Scientist: The site on the bacterial ATP-dependent RNA helicase RhlB is mostly helical, with exposed aromatic rings among arginines and glutamates. How does a minibinder cover those rings while accommodating both kinds of charge?

The target sequence is: MSKTHLTEQKFSDFALHPKVVEALDTKGFQYCTPIQALALPFTLSGRDVAGQAQTGTGKTMAFLTSTFHHLLSHPAAEGRQVNQPRALILAPTRELAVQIHADAEPLTASTGLKLGLAYGGDGYDKQLKVLEQGVDILVATTGRLIDYAKQNHVNLGAIQVMVLDEADRMFDLGFIKDIRWLFRRMPPATQRLSMLFSATLSYRVRELAFEHMNSAEYVEVEPEQKTGHRIQEELFYPSNEEKMRLVADPAGRRVARSRHYFRQHQAPL

The starting binder is: MEDEVERMARAYIEEHGFEPPDPRDFERFVKLLRYFISKGASEEELRQLAKLHIEYLREEQEYREEERRRR

The two are predicted to dock like this:
């Protein structure tokens, strides 16, 4: 049951920016998880994705790889100011925002992209000091970010990449109005790469994607077995005996589903 | 000449007491309903989607009014 979940798809099979490849190699990421294999063909081609994926599926590395690649492959907006990040990653909680920021740090060394963090509760001045120096990628919760935006400490007018992580949870926590407030201050969806990840692509989440993303491709990785086990161990290095073919339908279907047999898990909770 | 989906959209607008001043907002709302009908959305799911989208349009109208006052 607890098995490492990787596909036969390699990161090296994509035309990733060389500095992203360097970062992935340094951290030992060679094979994609199912959600990574489904999403990256679209996002690396500049197409928006709404992914149905659960915790521990490797979705964070999917959107981080996409974000770093996109920013290194496209110039910053002309006239960009120091308070204008190029990417925004929204998370429903400070704990998730801190984790995403930690997961992104290894990608900064080879790429030179600067990372910021904005969440509520504490650290107002410390977080602000980092933002004042200029960041390329901002990981945030909605409340603190809106505060900074209203105070002109951050301006979202130069966003080239937008990520909503755990969108269903943000909806359940009542953040939909905050999210829409933030979207109004970004470039139109046709001018940026947008990614959304959610455990459930409910019709409420799909309405948000319909209005704020650019014809998003819907992708889904169905768990092989529904249990209470953590599946975060899919991020571990694979063995080859459990490689599976992932099926995606990029030709027009917004939802793709594949059947996978996961490798033997280690359960690192 | 309105089809069934357009009549549905007007019924939802009347139900929620919202009159979009821009014809493009009504057209977008109809597109949303057509899309989710084509994906097999139930009547209850369509009702929830309509409520969410009308809320969005209401907020968008308020934003446009604020922008006009600033200009």
């Amino acid at each position: 049951m607890s098995k490492t979940h990787l596909t036969e798809q390699k990161f090296s099979d994509f035309a990733l920016h060389p500095k992203v490849v360097e970062a992935l190699d340094t951290k030992g990421f060679q094979y994609c998880t199912p959600i990574q294999a489904l999403a990256l063909p679209f996002t690396l081609s500049g197409r928006d994705v709404a992914g149905q994926a659960q915790t521990g599926t490797g979705k964070t590395m999917a959107f981080l790889t996409s974000t770093f690649h996109h920013l290194l492959s496209h110039p910053a907006a002309e006239g960009r100011q120091v308070n204008q990040p190029r990417a925004l990653i929204l998370a429903p909680t400070r704990e998730l925002a801190v984790q995403i920021h930690a997961d992104a740090e290894p990608l900064t060394a080879s790429t030179g992209l600067k990372l910021g963090l904005a969440y509520g509760g504490d650290g107002y001045d410390k977080q602000l000091k980092v933002l004042e120096q200029g960041v390329d990628i901002l990981v945030a919760t909605t409340g603190r970010l809106i505060d900074y935006a209203k105070q002109n400490h951050v301006n979202l007018g130069a966003i080239q990449v937008m990520v909503l992580d755990e969108a269903d949870r943000m909806f359940d926590l009542g953040f939909i109005k905050d999210i829409r407030w933030l979207f109004r201050r970004m470039p139109p969806a046709t001018q940026r790469l947008s990614m959304l990840f959610s455990a459930t692509l409910s019709y409420r989440v799909r309405e948000l994607a319909f209005e704020h993303m650019n014809s998003a491709e819907y992708v889904e990785v169905e768990p092989e077995q529904k249990t209470g086990h953590r599946i975060q161990e899919e991020l571990f290095y694979p063995s080859n005996e459990e490689k599976m073919r992932l099926v995606a339908d990029p030709a027009g279907r917004r939802v793709a589903r594949s059947r996978h047999y996961f490798r033997q898990h280690q359960a690192p909770l | 000449m309105e089809d069934e989906v357009e009549r549905m959209a007007r019924a939802y607008i009347e139900e929620h007491g919202f009159e979009p001043p821009d014809p493009r907002d009504f057209e977008r709302f109809v597109k949303l309903l057509r899309y989710f009908i084509s994906k097999g959305a139930s009547e209850e799911e369509l009702r929830q989607l309509a409520k969410l989208h009308i809320e969005y349009l209401r907020e968008e109208q308020e934003y446009r009014e604020e922008e006009r006052r600033r200009r």

Colleague: It uses its second and third helices. Binder Leu32 and Tyr35 cover target Phe210, while Phe36, Glu45 and Leu49 gather around target Tyr203. Binder Arg28 pairs with target Glu211, and Glu59 and Glu60 with target Arg184. Every structure here, and every gain, loss or tie, is a computed estimate rather than a measurement.

Scientist: Predict the consequence of p.Glu59Asp for target engagement.

Colleague: Probably no change. The shorter acid on the binder's third helix still touches target Lys177 and now forms its salt bridge there instead of with Arg184. The pose shifts and contacts around target Tyr203 rearrange. The exchange appears even, so the starting binder remains the best design so far.

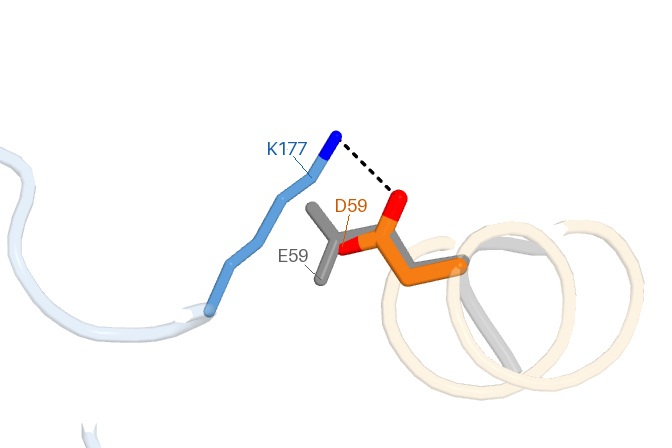
The p.Glu59Asp change beside target Lys177, with the old side chain gray, the new one orange and target residues blue. These views use one predicted model apiece and draw its polar contacts as dashes; the text counts only contacts that most of the models share.

Scientist: Tell me what p.Glu55Asp + p.Tyr63Glu does to affinity.

Colleague: It is predicted to lower it. Binder position 55 has no steady contact before or after. Glu63 keeps the tyrosine's contact with target Arg184 and adds a salt bridge to Arg185, but the binder moves and its Glu60 loses the bridge to Arg184. Neither change can be blamed separately, and both are dropped.

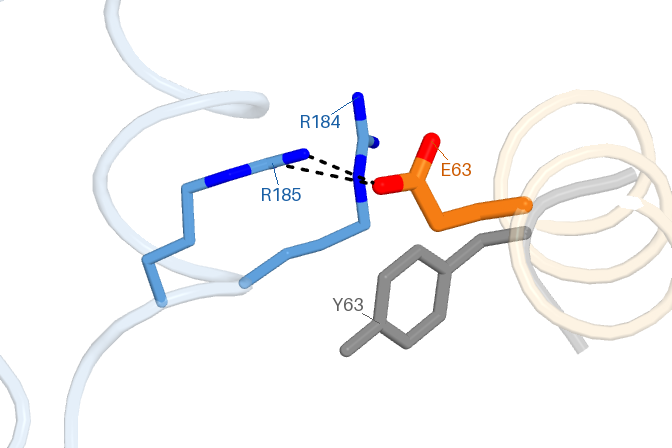
The p.Tyr63Glu change with target Arg184 and Arg185.

Scientist: Should p.Glu45Arg go into the affinity-maturation round?

Colleague: No; it is predicted to undermine binding severely. Binder Glu45, on the third helix, rests against target Tyr203, whereas the mutant has no reliable placement on the target. A longer, positive side chain may be unwelcome near target Arg204 and Arg206, though that is only an inference.

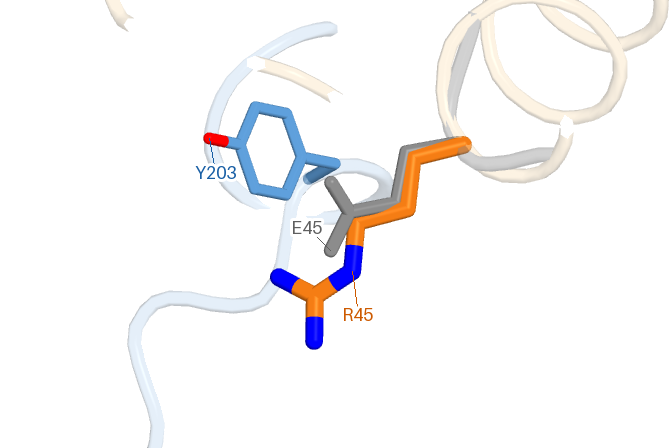
The p.Glu45Arg change, laid onto the earlier pose, beside target Tyr203.

Scientist: What does p.Tyr56Lys mean for engagement?

Colleague: Probably weaker engagement. Binder Tyr56, also on the third helix, lies against target Arg180, Glu211 and His212. Lysine gains a salt bridge to Glu211 but leaves His212. As the pose adjusts, binder Arg28 and His53 each lose a hydrogen bond and Glu59 loses its salt bridge. One new charge pair apparently cannot replace the ring, so tyrosine stays.

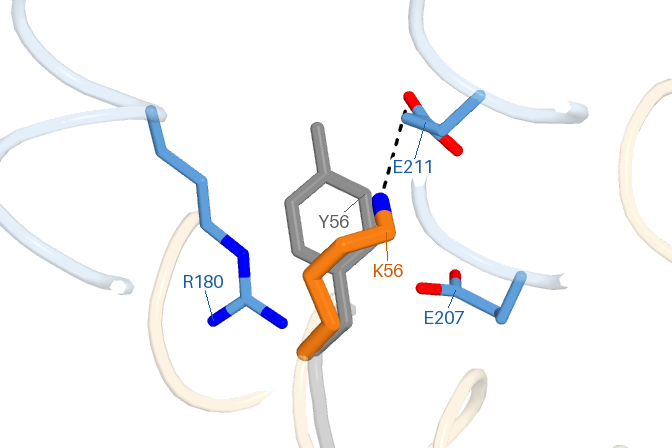
The p.Tyr56Lys change among target Arg180, Glu207 and Glu211.

Scientist: And what does p.Leu32Phe do to affinity?

Colleague: It raises predicted affinity, and this mutant becomes the best design so far. From the second helix, phenylalanine touches the same target residues as leucine, Glu207 and Phe210, perhaps covering them better with its broad ring. The binder also resettles: Phe36 moves from target Tyr203 to Phe210, and Gln48 and Leu52 reach Tyr203. Binder Ala41 leaves Tyr203, and Arg28 gives up its hydrogen bond to the target backbone.

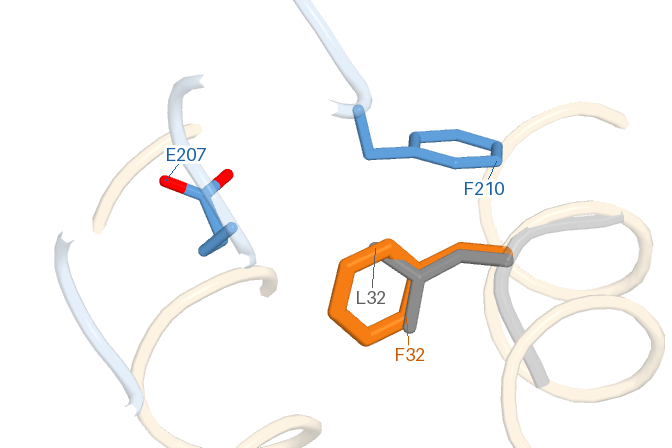
The p.Leu32Phe change against target Glu207 and Phe210.

Scientist: With Phe32 in place, does p.Tyr56Glu belong in the maturation round?

Colleague: No; modelled binding suffers badly. Glutamate gains a salt bridge to target Arg180 and a hydrogen bond to His212, and binder Glu59 pairs with Arg184 again. However, the new acid sits close to the like charge of target Glu207, which loses its hydrogen bond from binder His53. Repulsion may compound the loss of the ring.

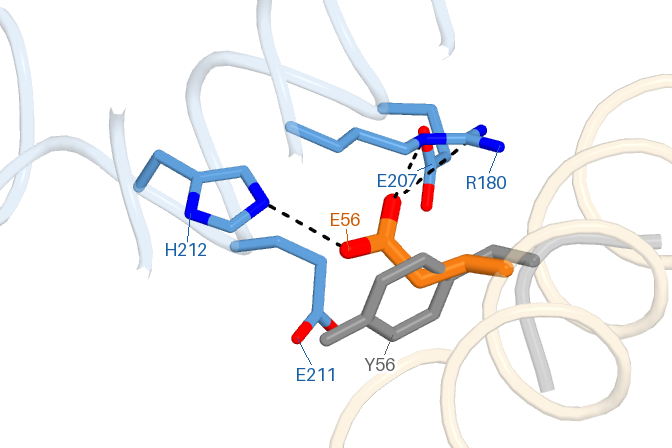
The p.Tyr56Glu change with target Arg180, Glu207, Glu211 and His212.

Scientist: Predict how p.Glu45Tyr affects engagement.

Colleague: Probably much weaker engagement, so it is discarded. In a shifted pose, tyrosine keeps the contact with target Tyr203 and adds packing and a hydrogen bond with Arg206. Those contacts don't explain the decline. Both replacements at binder position 45 add bulk and remove a negative charge, so either property could matter.

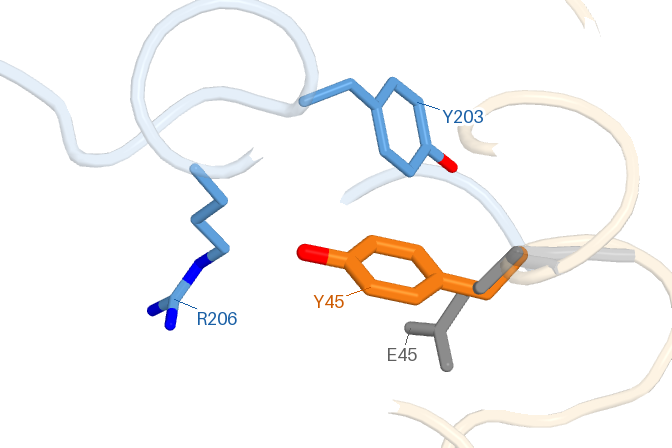
The p.Glu45Tyr change beside target Tyr203 and Arg206.

Scientist: Tell me how affinity responds to p.Tyr56Leu.

Colleague: Computed affinity falls sharply, and the change is left behind. Leucine still touches target Arg180 and Glu211, though the pose moves. Hydrophobicity alone seems insufficient: a flat ring with a polar tip may fit between these charged side chains better than a branched hydrocarbon does.

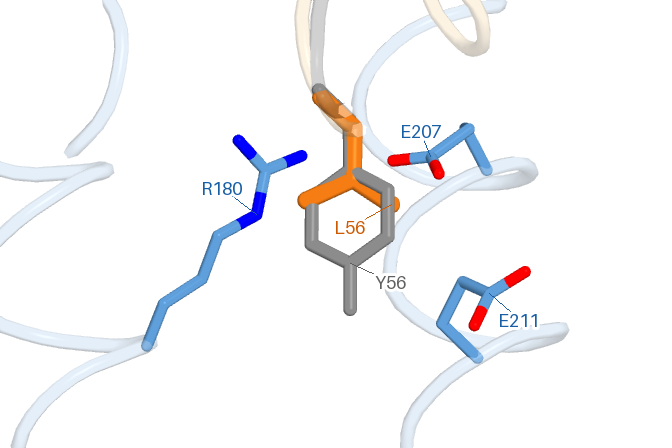
The p.Tyr56Leu change near target Arg180, Glu207 and Glu211.

Scientist: Should we take p.Leu52Ile + p.Tyr56Phe forward?

Colleague: No; the pair is expected to weaken binding. Isoleucine, on the third helix, retains leucine's contacts with target Tyr203, Arg204 and Glu207, and phenylalanine retains Arg180 and Glu211. Yet the pose changes, and a salt bridge between binder Glu55 and target Arg204 disappears. The missing hydroxyl could matter, but so could the different branching at position 52.

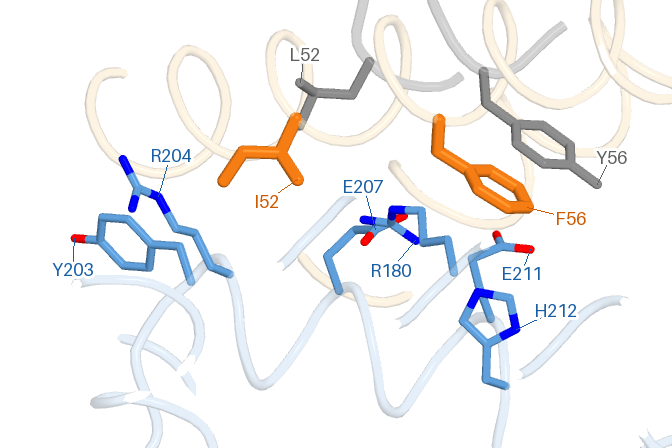
The p.Leu52Ile + p.Tyr56Phe changes with target Arg180, Tyr203, Arg204, Glu207 and Glu211.

Scientist: What consequence do you predict for p.Leu52Val + p.Glu59Asp?

Colleague: Probably stronger engagement, making this the best design so far. Valine keeps all three of leucine's target partners, Asp59 only grazes target Lys177, and binder Tyr56 gains contact with Glu207. A smaller residue at 52 may let the helix settle more snugly. Asp59 alone was neutral, which points toward valine, but that was before Phe32, so the credit is uncertain. Both changes carry forward.

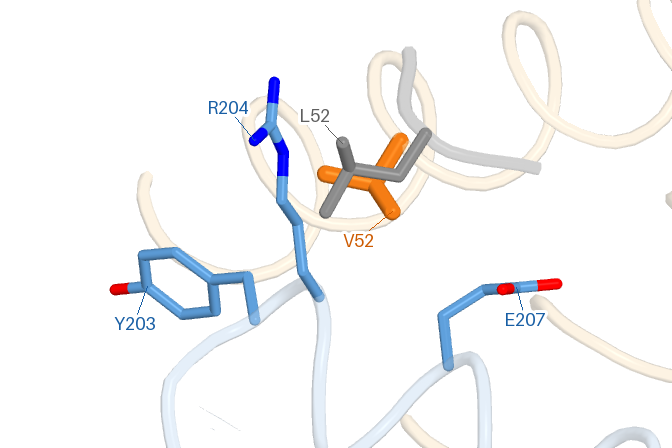
The p.Leu52Val change against target Tyr203, Arg204 and Glu207.

Scientist: What does p.Asp3Glu do to affinity?

Colleague: It leaves predicted affinity about the same. This loop residue near the binder's amino terminus makes no lasting target contact in either form, and the charge is conserved. Asp3 stays.

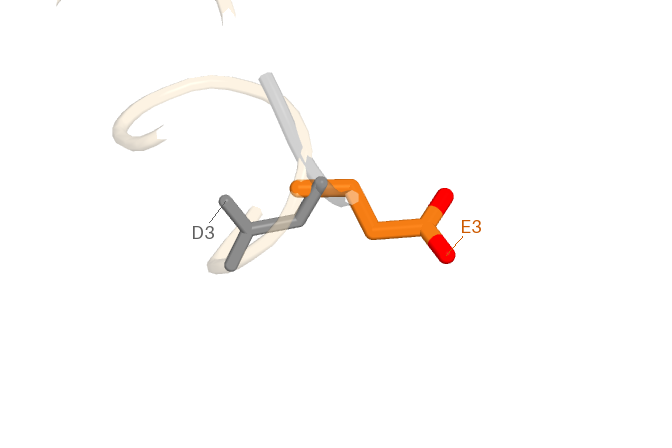
The p.Asp3Glu change, with no target residue close enough to draw.

Scientist: Is p.Phe36Lys one for the maturation round?

Colleague: No; the prediction is a major loss of binding, without a dependable pose. In the best design so far, Phe36 on the second helix packs against target Arg206. An aromatic face can lie along an arginine, whereas lysine would remove that surface and bring two positive charges together, a plausible cause.

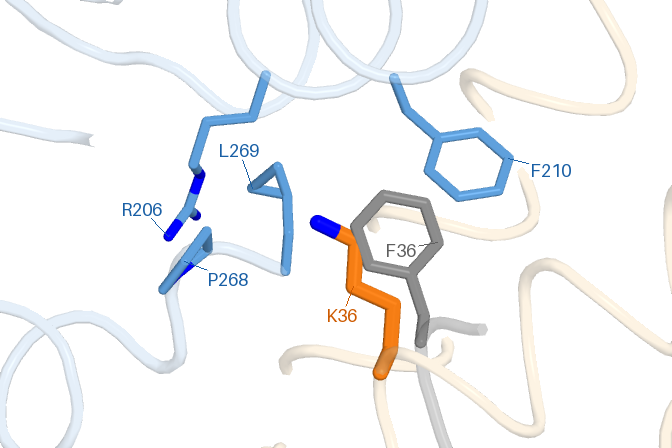
The p.Phe36Lys change near target Arg206 and Phe210.

Scientist: Predict the effect of p.Phe29His on engagement.

Colleague: Probably stronger engagement, and this is now the best design so far. Neither side chain at this second-helix position touches the target consistently. The pose shifts, and binder Tyr56 even loses a hydrogen bond to target Glu211. The contacts offer no explanation; an indirect effect on how the helices sit is possible.

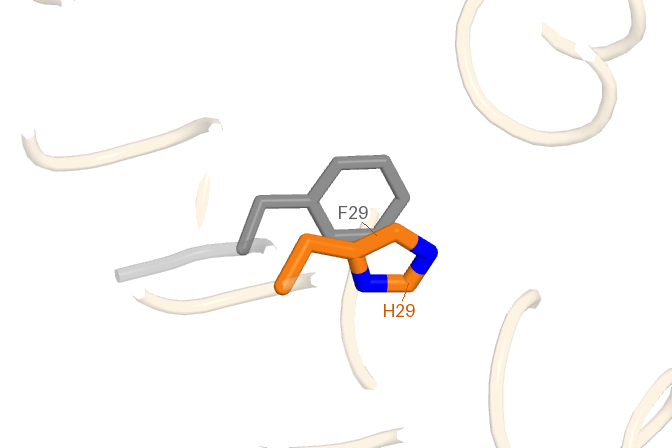
The p.Phe29His change, with no target residue near enough to show.

Scientist: Tell me what p.Arg28Tyr does to affinity.

Colleague: It lowers modelled affinity. Binder Arg28, on the second helix, forms a salt bridge with target Glu211. Tyrosine substitutes a hydrogen bond and adds contact with Phe210. In the altered pose, binder Tyr56 regains its hydrogen bond to Glu211, while His53 stops packing there. The charge pair seems worth more than these neutral contacts, so arginine remains.

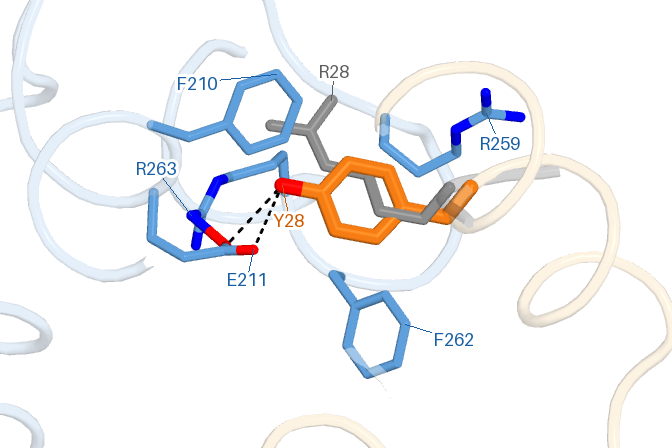
The p.Arg28Tyr change beside target Phe210 and Glu211.

Scientist: Should p.Phe32Gln + p.Val52Met go into the round?

Colleague: No; expected binding drops steeply. Glutamine hydrogen-bonds to target Glu207 and still touches Phe210, while methionine keeps valine's partners. But the binder shifts, Glu55 loses its bridge to target Arg204, and Tyr56 loses contact with Glu207. Removing the ring at 32 and lengthening residue 52 could each disturb the fit; this mutant cannot separate them.

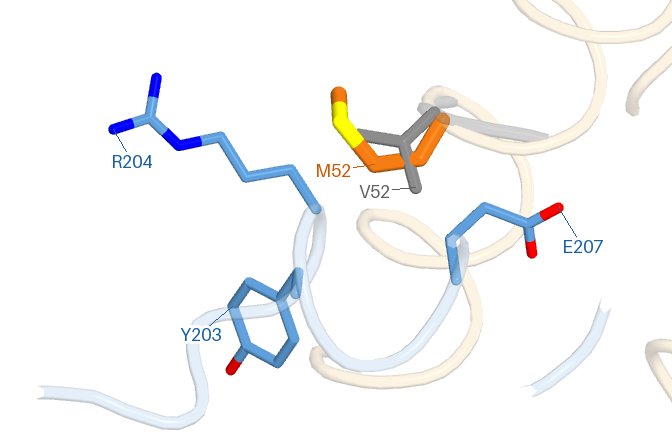
The p.Val52Met change with target Tyr203, Arg204 and Glu207.

Scientist: What do you predict for p.Tyr35Val + p.Tyr56Arg?

Colleague: Probably far weaker engagement, so neither is kept. Valine on the second helix still reaches target Phe210, with less surface to offer. Arg56 gives up the contact with target Glu211 and sits near the like charges of Arg180 and Arg184. The pose moves, and binder Glu60 loses its bridge to Arg184. This fits the other losses at position 56, although valine may contribute.

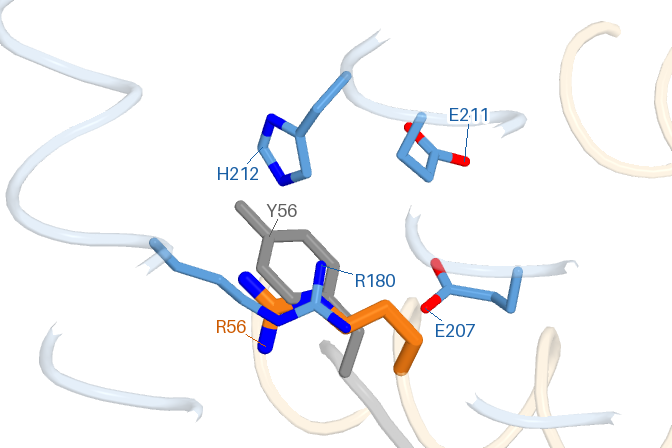
The p.Tyr56Arg change among target Arg180, Glu207, Glu211 and His212.

Scientist: How does p.Phe32Tyr + p.Tyr35Phe affect affinity?

Colleague: Predicted affinity is essentially unchanged. Tyr32 keeps target Glu207 and Phe210, and Phe35 keeps Phe210 while also reaching Tyr218. The pose shifts, and binder Glu55 loses its bridge to target Arg204. Both positions remain aromatic, which may explain the tolerance. The best design so far stands.

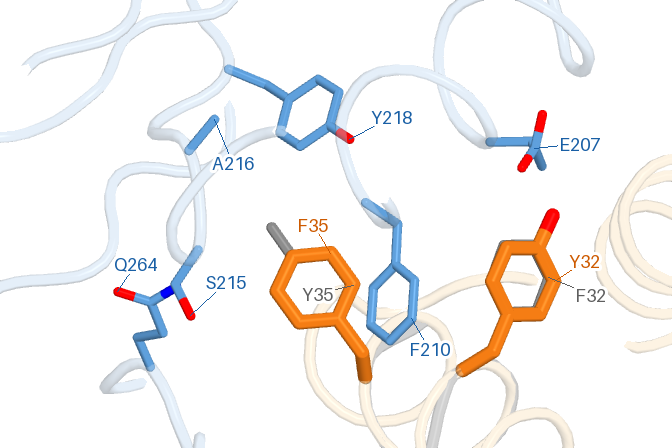
The p.Phe32Tyr + p.Tyr35Phe changes near target Glu207, Phe210 and Tyr218.

Scientist: Which design is best overall?

Colleague: The one carrying p.Phe29His + p.Leu32Phe + p.Leu52Val + p.Glu59Asp. It is predicted to bind far better than the starting binder, with a confidently modelled interface.

Its sequence is: MEDEVERMARAYIEEHGFEPPDPRDFERHVKFLRYFISKGASEEELRQLAKVHIEYLRDEQEYREEERRRR

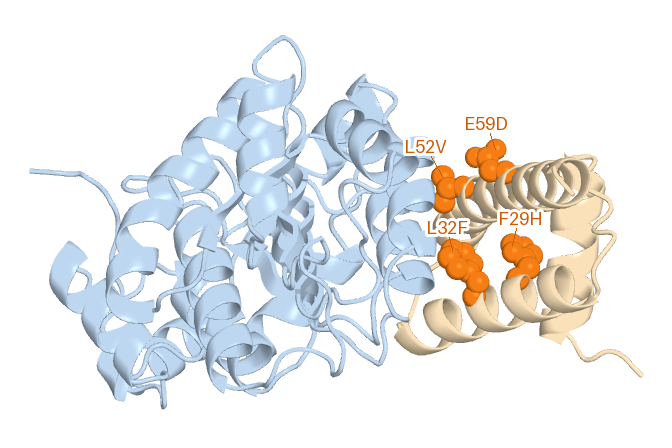
The final complex, with the target pale blue, the binder pale orange and side chains that differ from the start as orange spheres.

Scientist: So what does this target want from a binder?

Colleague: The predictions favor aromatic rings at binder positions 32, 35 and 36, covering target Phe210 and neighboring Glu207 and Arg206. On the third helix, they favor Glu45, Gln48, Leu49 and a compact Val52 around target Tyr203, with tyrosine at 56 spanning Arg180, Glu207 and Glu211. Polar partners complete the interface: binder Arg28 and His53 for target Glu211, Glu55 for Arg204, and Glu60 and Tyr63 near Arg184. Away from the contacts, histidine is preferred to phenylalanine at 29, for unclear reasons.

They argue against replacing Tyr56, putting a bulky residue in place of Glu45, giving up the charge of Arg28, or placing positive side chains beside the target's arginines. On this mixed surface, an extra salt bridge or hydrogen bond does not seem to repay the loss of a well-fitted ring.